# Antibody Fv substitutions against a Bacillus YopX family protein

The target is a YopX family protein from Bacillus: MSIIKIRYAFRHKETGNIELKTYSIGQLEGRPARKLSPVFCEEFGYELINRDLYTGLKDKNGREIYDHDLAVFLGRTYTVCYFNGYYALTLNSSNINCIPLNSGIQIEVIGDVYQKPKVLGGAKR

Starting Fv, with heavy and light chains each numbered sequentially: VH: QITLKESGPTLVKPTQTLTLTCTVSGFSLTLFNVHWIRQPPGKALEWLGVIDYDDEKDYNAAFMSRLTITKDNSKNQVVLTMNNMDPVDTATYYCARMADLLMAFLYWGQGTLVTVSS VL: DIQMTQSPSSLSASVGDRVTITCKASQDIMENLAWYQQKPGKAPKLLIYDASKRYTGVPDRFSGSGYGTDFTFTISSLQPEDIATYFCQQPYSYPYTFGQGTKLEIK

None of these binders has been made or tested; all structures and binding effects are computed predictions.

## Mutant 1

Problem: Would light p.Asp28Tyr with light p.Tyr92His change how the starting design binds?

Solution: Yes, predicted binding is far weaker. Light Asp28 in CDR-L1 forms a salt bridge with target Lys5, though it also sits near the like-charged target Glu64. Light Tyr92 in CDR-L3 hydrogen-bonds to target Ser24 and meets target Gln27 through packing and a backbone hydrogen bond. Losing the charge or shortening the aromatic side chain could each hurt, but the mutant has no reliable model to show which.

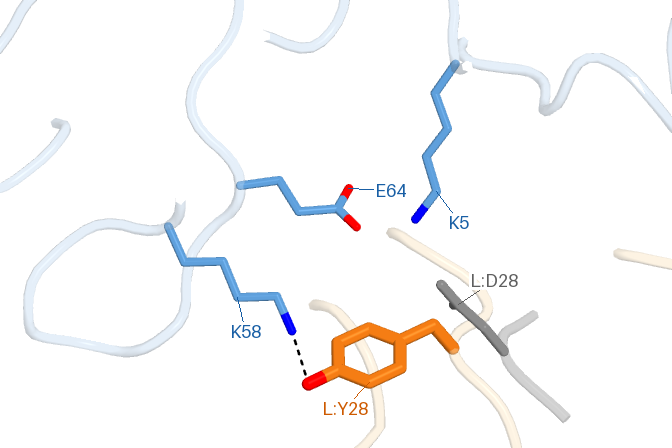
Light p.Asp28Tyr near target Lys5, Lys58 and Glu64, with the old side chain gray, the new one orange and target residues blue. The close-ups each come from a single predicted structure, whose polar contacts are dashed; the description keeps to bonds found in a majority of the models.

## Mutant 2

Problem: Heavy p.Asp54Leu with heavy p.Leu101Val: keep or toss?

Solution: Toss; modelled binding worsens greatly. Heavy Asp54 in CDR-H2 makes a salt bridge to target Lys35, which leucine cannot do. Heavy Leu101 in CDR-H3 has a backbone hydrogen bond to target Lys21 and rests against target Pro38, which the shorter valine may not reach. The new contacts are uncertain.

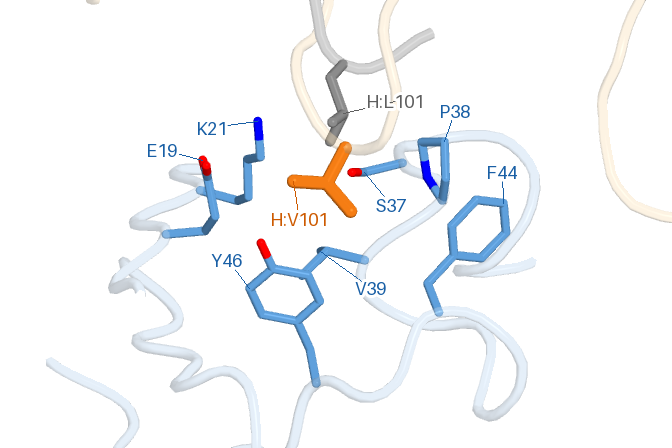
Heavy p.Leu101Val among target residues including Glu19, Lys21 and Pro38.

## Mutant 3

Problem: What do heavy p.Glu56Tyr and light p.Met30Asp do to affinity?

Solution: They lower predicted affinity. Heavy Glu56 in CDR-H2 forms a salt bridge with target Lys35, while light Met30 in CDR-L1 lies against target Lys5, Thr22 and Tyr23. The mutant cannot be placed with confidence, but it plausibly suffers from losing a charge at one site, a long nonpolar side chain at the other, or both.

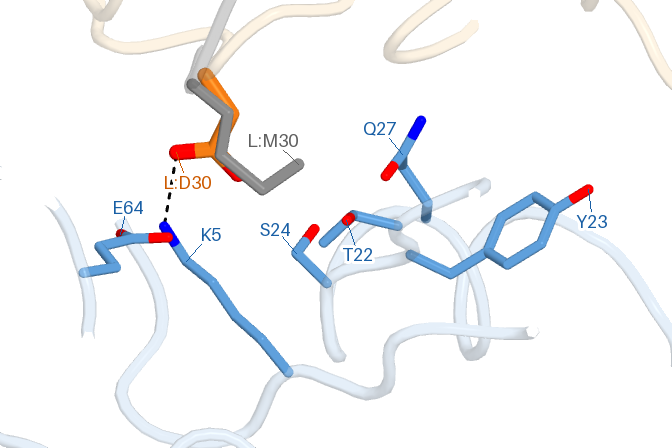
Light p.Met30Asp beside target residues including Lys5, Thr22 and Tyr23.

## Mutant 4

Problem: Does heavy p.Glu56Asp make this a weaker binder or a stronger one?

Solution: Stronger, by prediction, and this mutant replaces the start as the running best. Both glutamate and aspartate form a salt bridge with target Lys35, so the contacts alone do not explain the gain. Aspartate is one methylene shorter and may give up less flexibility when it pairs with the lysine.

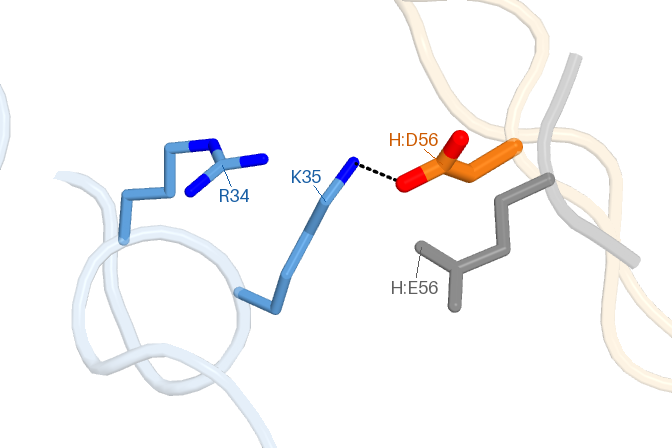
Heavy p.Glu56Asp with target Arg34 and Lys35.

## Mutant 5

Problem: Would heavy p.Asp52Tyr with light p.Thr56Trp bind any differently from the running best?

Solution: Yes, it is expected to bind more strongly, and both substitutions carry forward. Heavy position 52 in CDR-H2 trades a salt bridge with target Lys35 for packing against it, a role that suits an aromatic ring beside lysine's hydrocarbon stem. Light position 56 in CDR-L2 has no consistent target contact before or after.

The Fv also shifts. Heavy Leu31 gains a backbone hydrogen bond to target Arg125, heavy Phe32 settles against that arginine, and heavy Tyr53 hydrogen-bonds to target Glu43, while heavy Asp54 loses its bridge to target Lys35. Neither substitution can take sole credit.

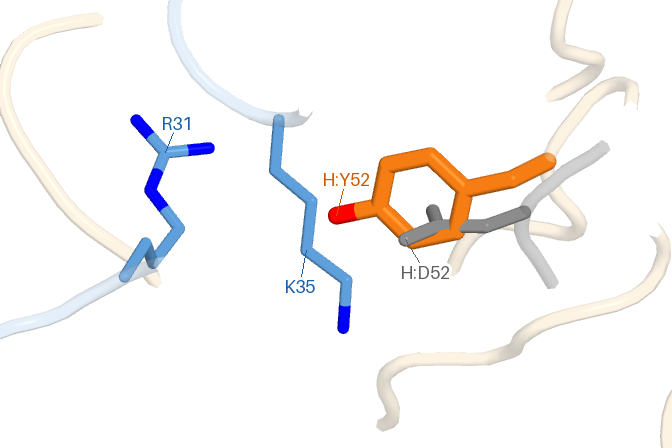
Heavy p.Asp52Tyr with target Arg31 and Lys35.

## Mutant 6

Problem: Heavy p.Met98Glu: keep or toss?

Solution: Toss; computed binding worsens. Neither side chain at this CDR-H3 position stays in touch with the target, so direct contacts offer no explanation. The Fv docks differently, perhaps because the new charge alters the loop.

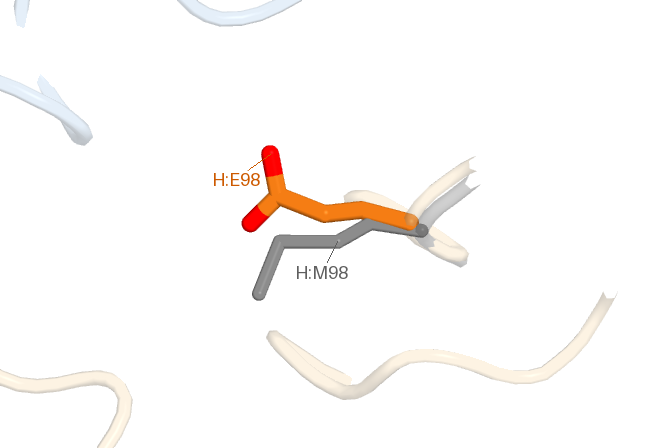
Heavy p.Met98Glu, with the old binder laid onto the new pose and no target residue close enough to draw.

## Mutant 7

Problem: What does heavy p.Arg97Trp do to affinity?

Solution: It leaves predicted affinity about the same and is not carried forward. Heavy Arg97 in CDR-H3 only grazes target Lys124, whereas tryptophan lies against target Glu43 and Phe44 in a different binding arrangement. The added packing may be offset by the rearrangement.

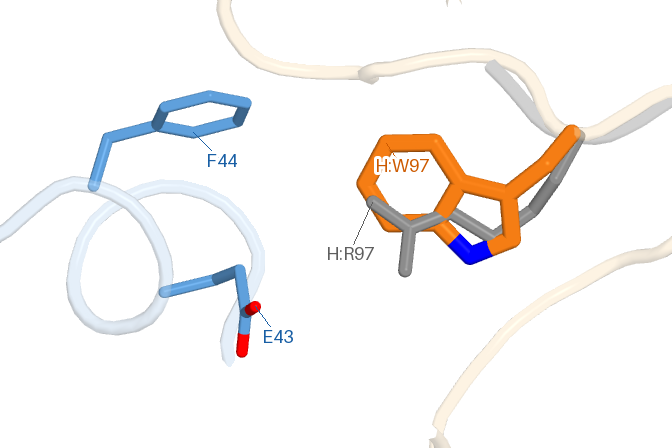
Heavy p.Arg97Trp near target Glu43 and Phe44, with the old binder laid onto the new pose.

## Mutant 8

Problem: Do heavy p.Tyr53Trp and light p.Tyr96Phe make a weaker binder or a stronger one?

Solution: Stronger, as modelled, and both join the running best. Heavy Tyr53 in CDR-H2 hydrogen-bonds to target Glu43 and touches target Phe44. Tryptophan gives up that bond but spreads across target Arg34, Cys41 and Phe44, suggesting that this patch suits a broad ring. Light position 96 in CDR-L3 only brushes target Arg31 with either side chain.

A shift in the pose restores the bridge between heavy Asp54 and target Lys35. It removes the backbone hydrogen bond from heavy Leu31 to target Arg125, a salt bridge from heavy Asp58 to target Lys35, and the packing of heavy Asp100 against target Pro38. The gain belongs to the pair, since neither is tried alone.

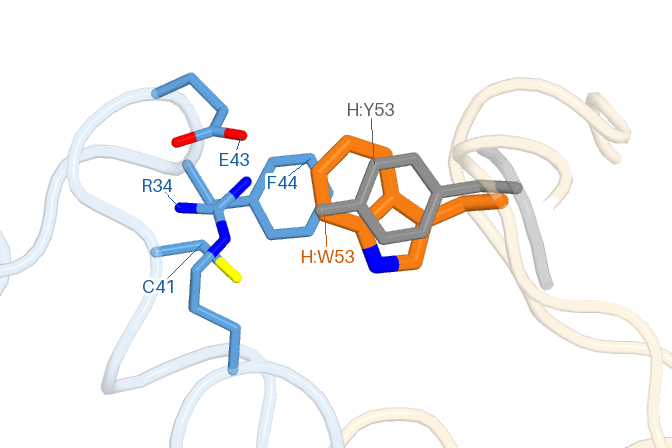
Heavy p.Tyr53Trp with target Arg34, Cys41, Glu43 and Phe44.

## Mutant 9

Problem: Would heavy p.Leu31Tyr with heavy p.Asp100Ile bind any differently from the running best?

Solution: Yes, far more weakly in the prediction. Heavy Asp100 in CDR-H3 lies against target Arg125 and forms a salt bridge with it. Isoleucine instead meets target Leu36 and Phe40, with a backbone hydrogen bond to target Glu43. Heavy position 31 in CDR-H1 goes from skimming target Phe44 to a backbone hydrogen bond with target Ser37 and packing against target Val39. Light Trp56 also picks up target Phe44. These contacts may fail to repay the lost charge pair, though the tyrosine could carry its own cost.

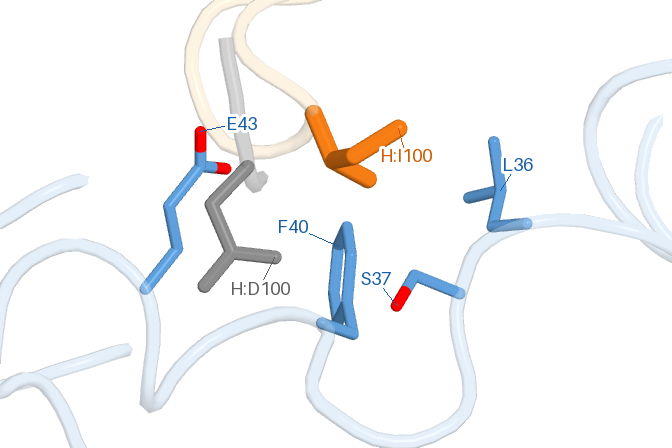
Heavy p.Asp100Ile near target Leu36, Ser37, Phe40 and Glu43, with the old binder laid onto the new pose.

## Mutant 10

Problem: Heavy p.Asp54Leu with light p.Tyr49Leu: keep or toss?

Solution: Toss; predicted binding falls sharply, and no dependable complex emerges. Leucine removes the charge that pairs heavy Asp54 with target Lys35, while light Tyr49, a framework residue, makes only glancing contact with target Gly121. Mutant 2 shares the heavy substitution and also fares badly, which points toward the lost acid without isolating it.

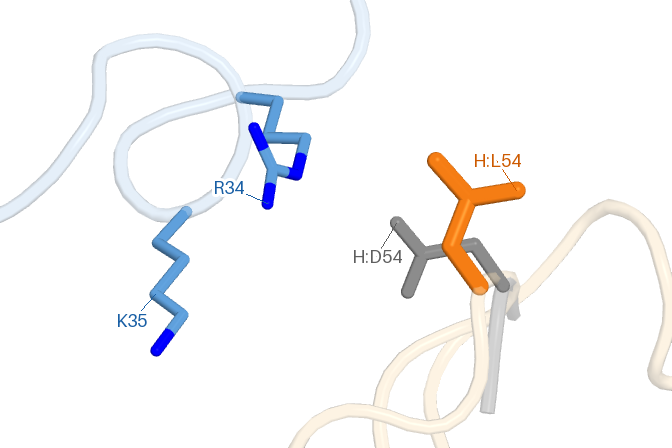
Heavy p.Asp54Leu with target Arg34 and Lys35.

## Mutant 11

Problem: What do heavy p.Asp100Arg and light p.Tyr94Asp do to affinity?

Solution: They greatly lower computed affinity. Heavy position 100 loses its salt bridge to target Arg125, moving against target Leu36 and Phe40 and hydrogen-bonding to the backbone of target Ser37. Light position 94 in CDR-L3 exchanges a hydrogen bond and packing with target Arg31 for a salt bridge to it.

Elsewhere, heavy Leu102, light Met30 and light Asn32 gain contacts with target Lys21, Ser24 and Gln27, respectively. As in mutant 9, losing the acid at heavy position 100 is a plausible cost, and here the missing ring may matter too.

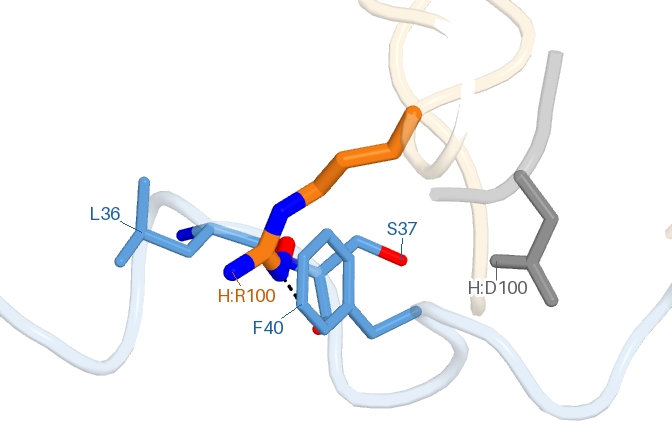
Heavy p.Asp100Arg near target Leu36, Ser37 and Phe40, with the old binder laid onto the new pose.

## Mutant 12

Problem: Does heavy p.Leu106Glu make this a weaker binder or a stronger one?

Solution: Much weaker, by prediction. Heavy Leu106 in CDR-H3 has no lasting target contact, and the mutant's placement is uncertain, so contacts leave the result unexplained. The leucine may support the loop in a way that a charged residue cannot.

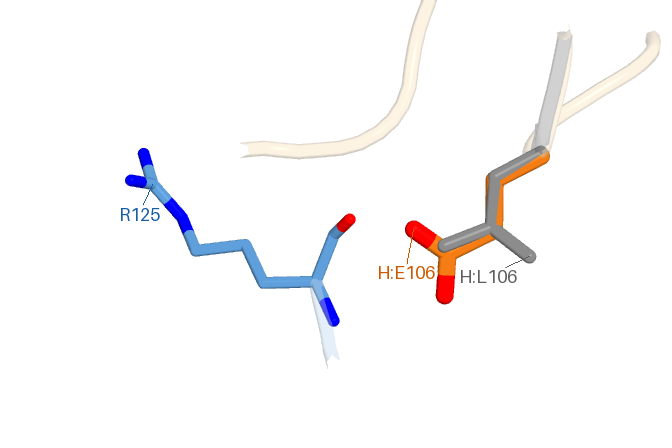
Heavy p.Leu106Glu and target Arg125, with the mutant laid onto the earlier design's pose.

## Mutant 13

Problem: Would light p.Met30Tyr with light p.Trp56Thr bind any differently from the running best?

Solution: Yes, expected binding is far weaker, with no trustworthy structure. In the running best, light Met30 nestles against target Lys5 and Tyr23, and light Trp56 now rests on target Lys124. A rigid tyrosine may fit less well than flexible methionine, and returning to threonine may sacrifice the tryptophan's contact.

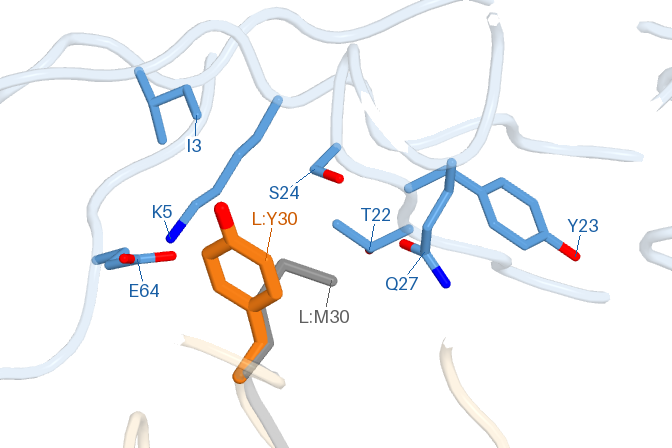
Light p.Met30Tyr near target residues including Lys5 and Tyr23, with the mutant laid onto the earlier design's pose.

## Mutant 14

Problem: Heavy p.Ala99Glu with heavy p.Tyr107Phe: keep or toss?

Solution: Toss; modelled binding is far worse. In CDR-H3, heavy Ala99 just reaches target Arg125 and heavy Tyr107 presses against it. Although an acid can pair with arginine, glutamate may be too large here, or the tyrosine hydroxyl may matter. The mutant's structure is too uncertain to decide.

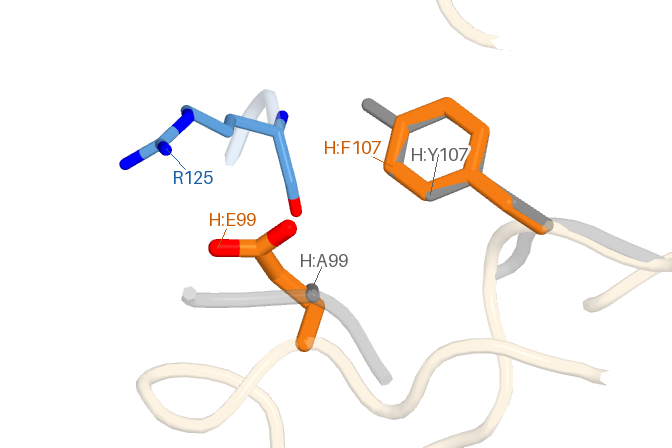
Heavy p.Ala99Glu and heavy p.Tyr107Phe beside target Arg125, with the mutant laid onto the earlier design's pose.

## Mutant 15

Problem: What do heavy p.Phe32Glu and light p.Tyr94Trp do to affinity?

Solution: They lower predicted affinity steeply. Heavy Phe32 in CDR-H1 lies against target Arg125, and light Tyr94 both packs with and hydrogen-bonds to target Arg31. Glutamate removes a ring, while tryptophan adds bulk and lacks the hydroxyl. Either could disturb an arginine contact, but the new interface cannot be modelled reliably.

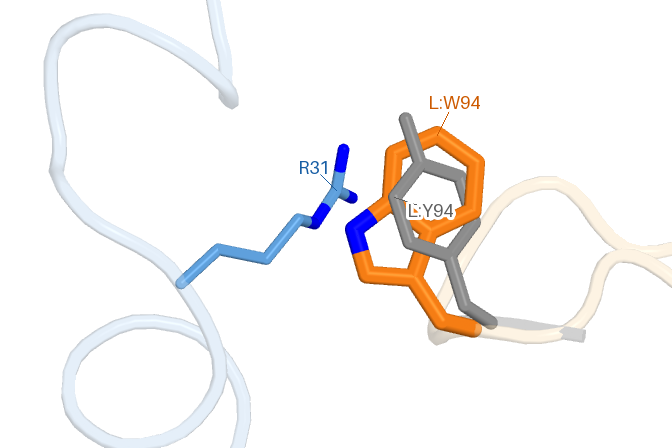
Light p.Tyr94Trp beside target Arg31, with the mutant laid onto the earlier design's pose.

## What the predictions favor

Mutant 8 is the overall best, with a confidently modelled interface and far better predicted binding than the start. It carries heavy p.Asp52Tyr, p.Tyr53Trp and p.Glu56Asp, plus light p.Thr56Trp and p.Tyr96Phe.

Final sequence: VH: QITLKESGPTLVKPTQTLTLTCTVSGFSLTLFNVHWIRQPPGKALEWLGVIYWDDDKDYNAAFMSRLTITKDNSKNQVVLTMNNMDPVDTATYYCARMADLLMAFLYWGQGTLVTVSS VL: DIQMTQSPSSLSASVGDRVTITCKASQDIMENLAWYQQKPGKAPKLLIYDASKRYWGVPDRFSGSGYGTDFTFTISSLQPEDIATYFCQQPYSYPFTFGQGTKLEIK

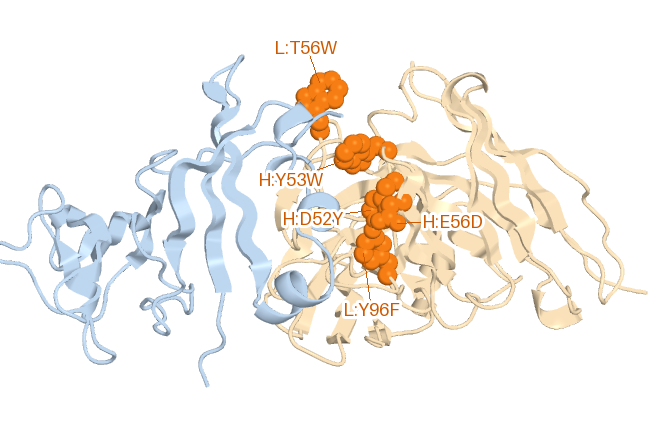
The whole final complex, with the target pale blue, the binder pale orange and side chains that differ from the start as orange spheres.

The predictions favor meeting this target's basic residues with both acids and aromatic rings. Target Lys35 takes salt bridges from heavy Asp54 and Asp56 and packing from heavy Tyr52. Target Arg125 pairs with heavy Asp100 and lies against heavy Phe32 and Tyr107. Light Asp28 pairs with target Lys5, light Tyr94 engages target Arg31, and light Trp56 covers target Lys124.

Around these, the models favor a broad ring at heavy position 53, against target Arg34, Cys41 and Phe44. They retain nonpolar side chains at heavy Leu101 and light Met30, and hydrogen bonds from light Tyr92 and Tyr67 to target Ser24 and Glu64, respectively.

The predictions argue against glutamate at heavy positions 98 and 106, even though neither holds the target directly. On the less certain evidence of paired substitutions, they also discourage removing the acids at heavy positions 54, 56 and 100 and light position 28, or replacing light Met30, Tyr92 or Tyr94.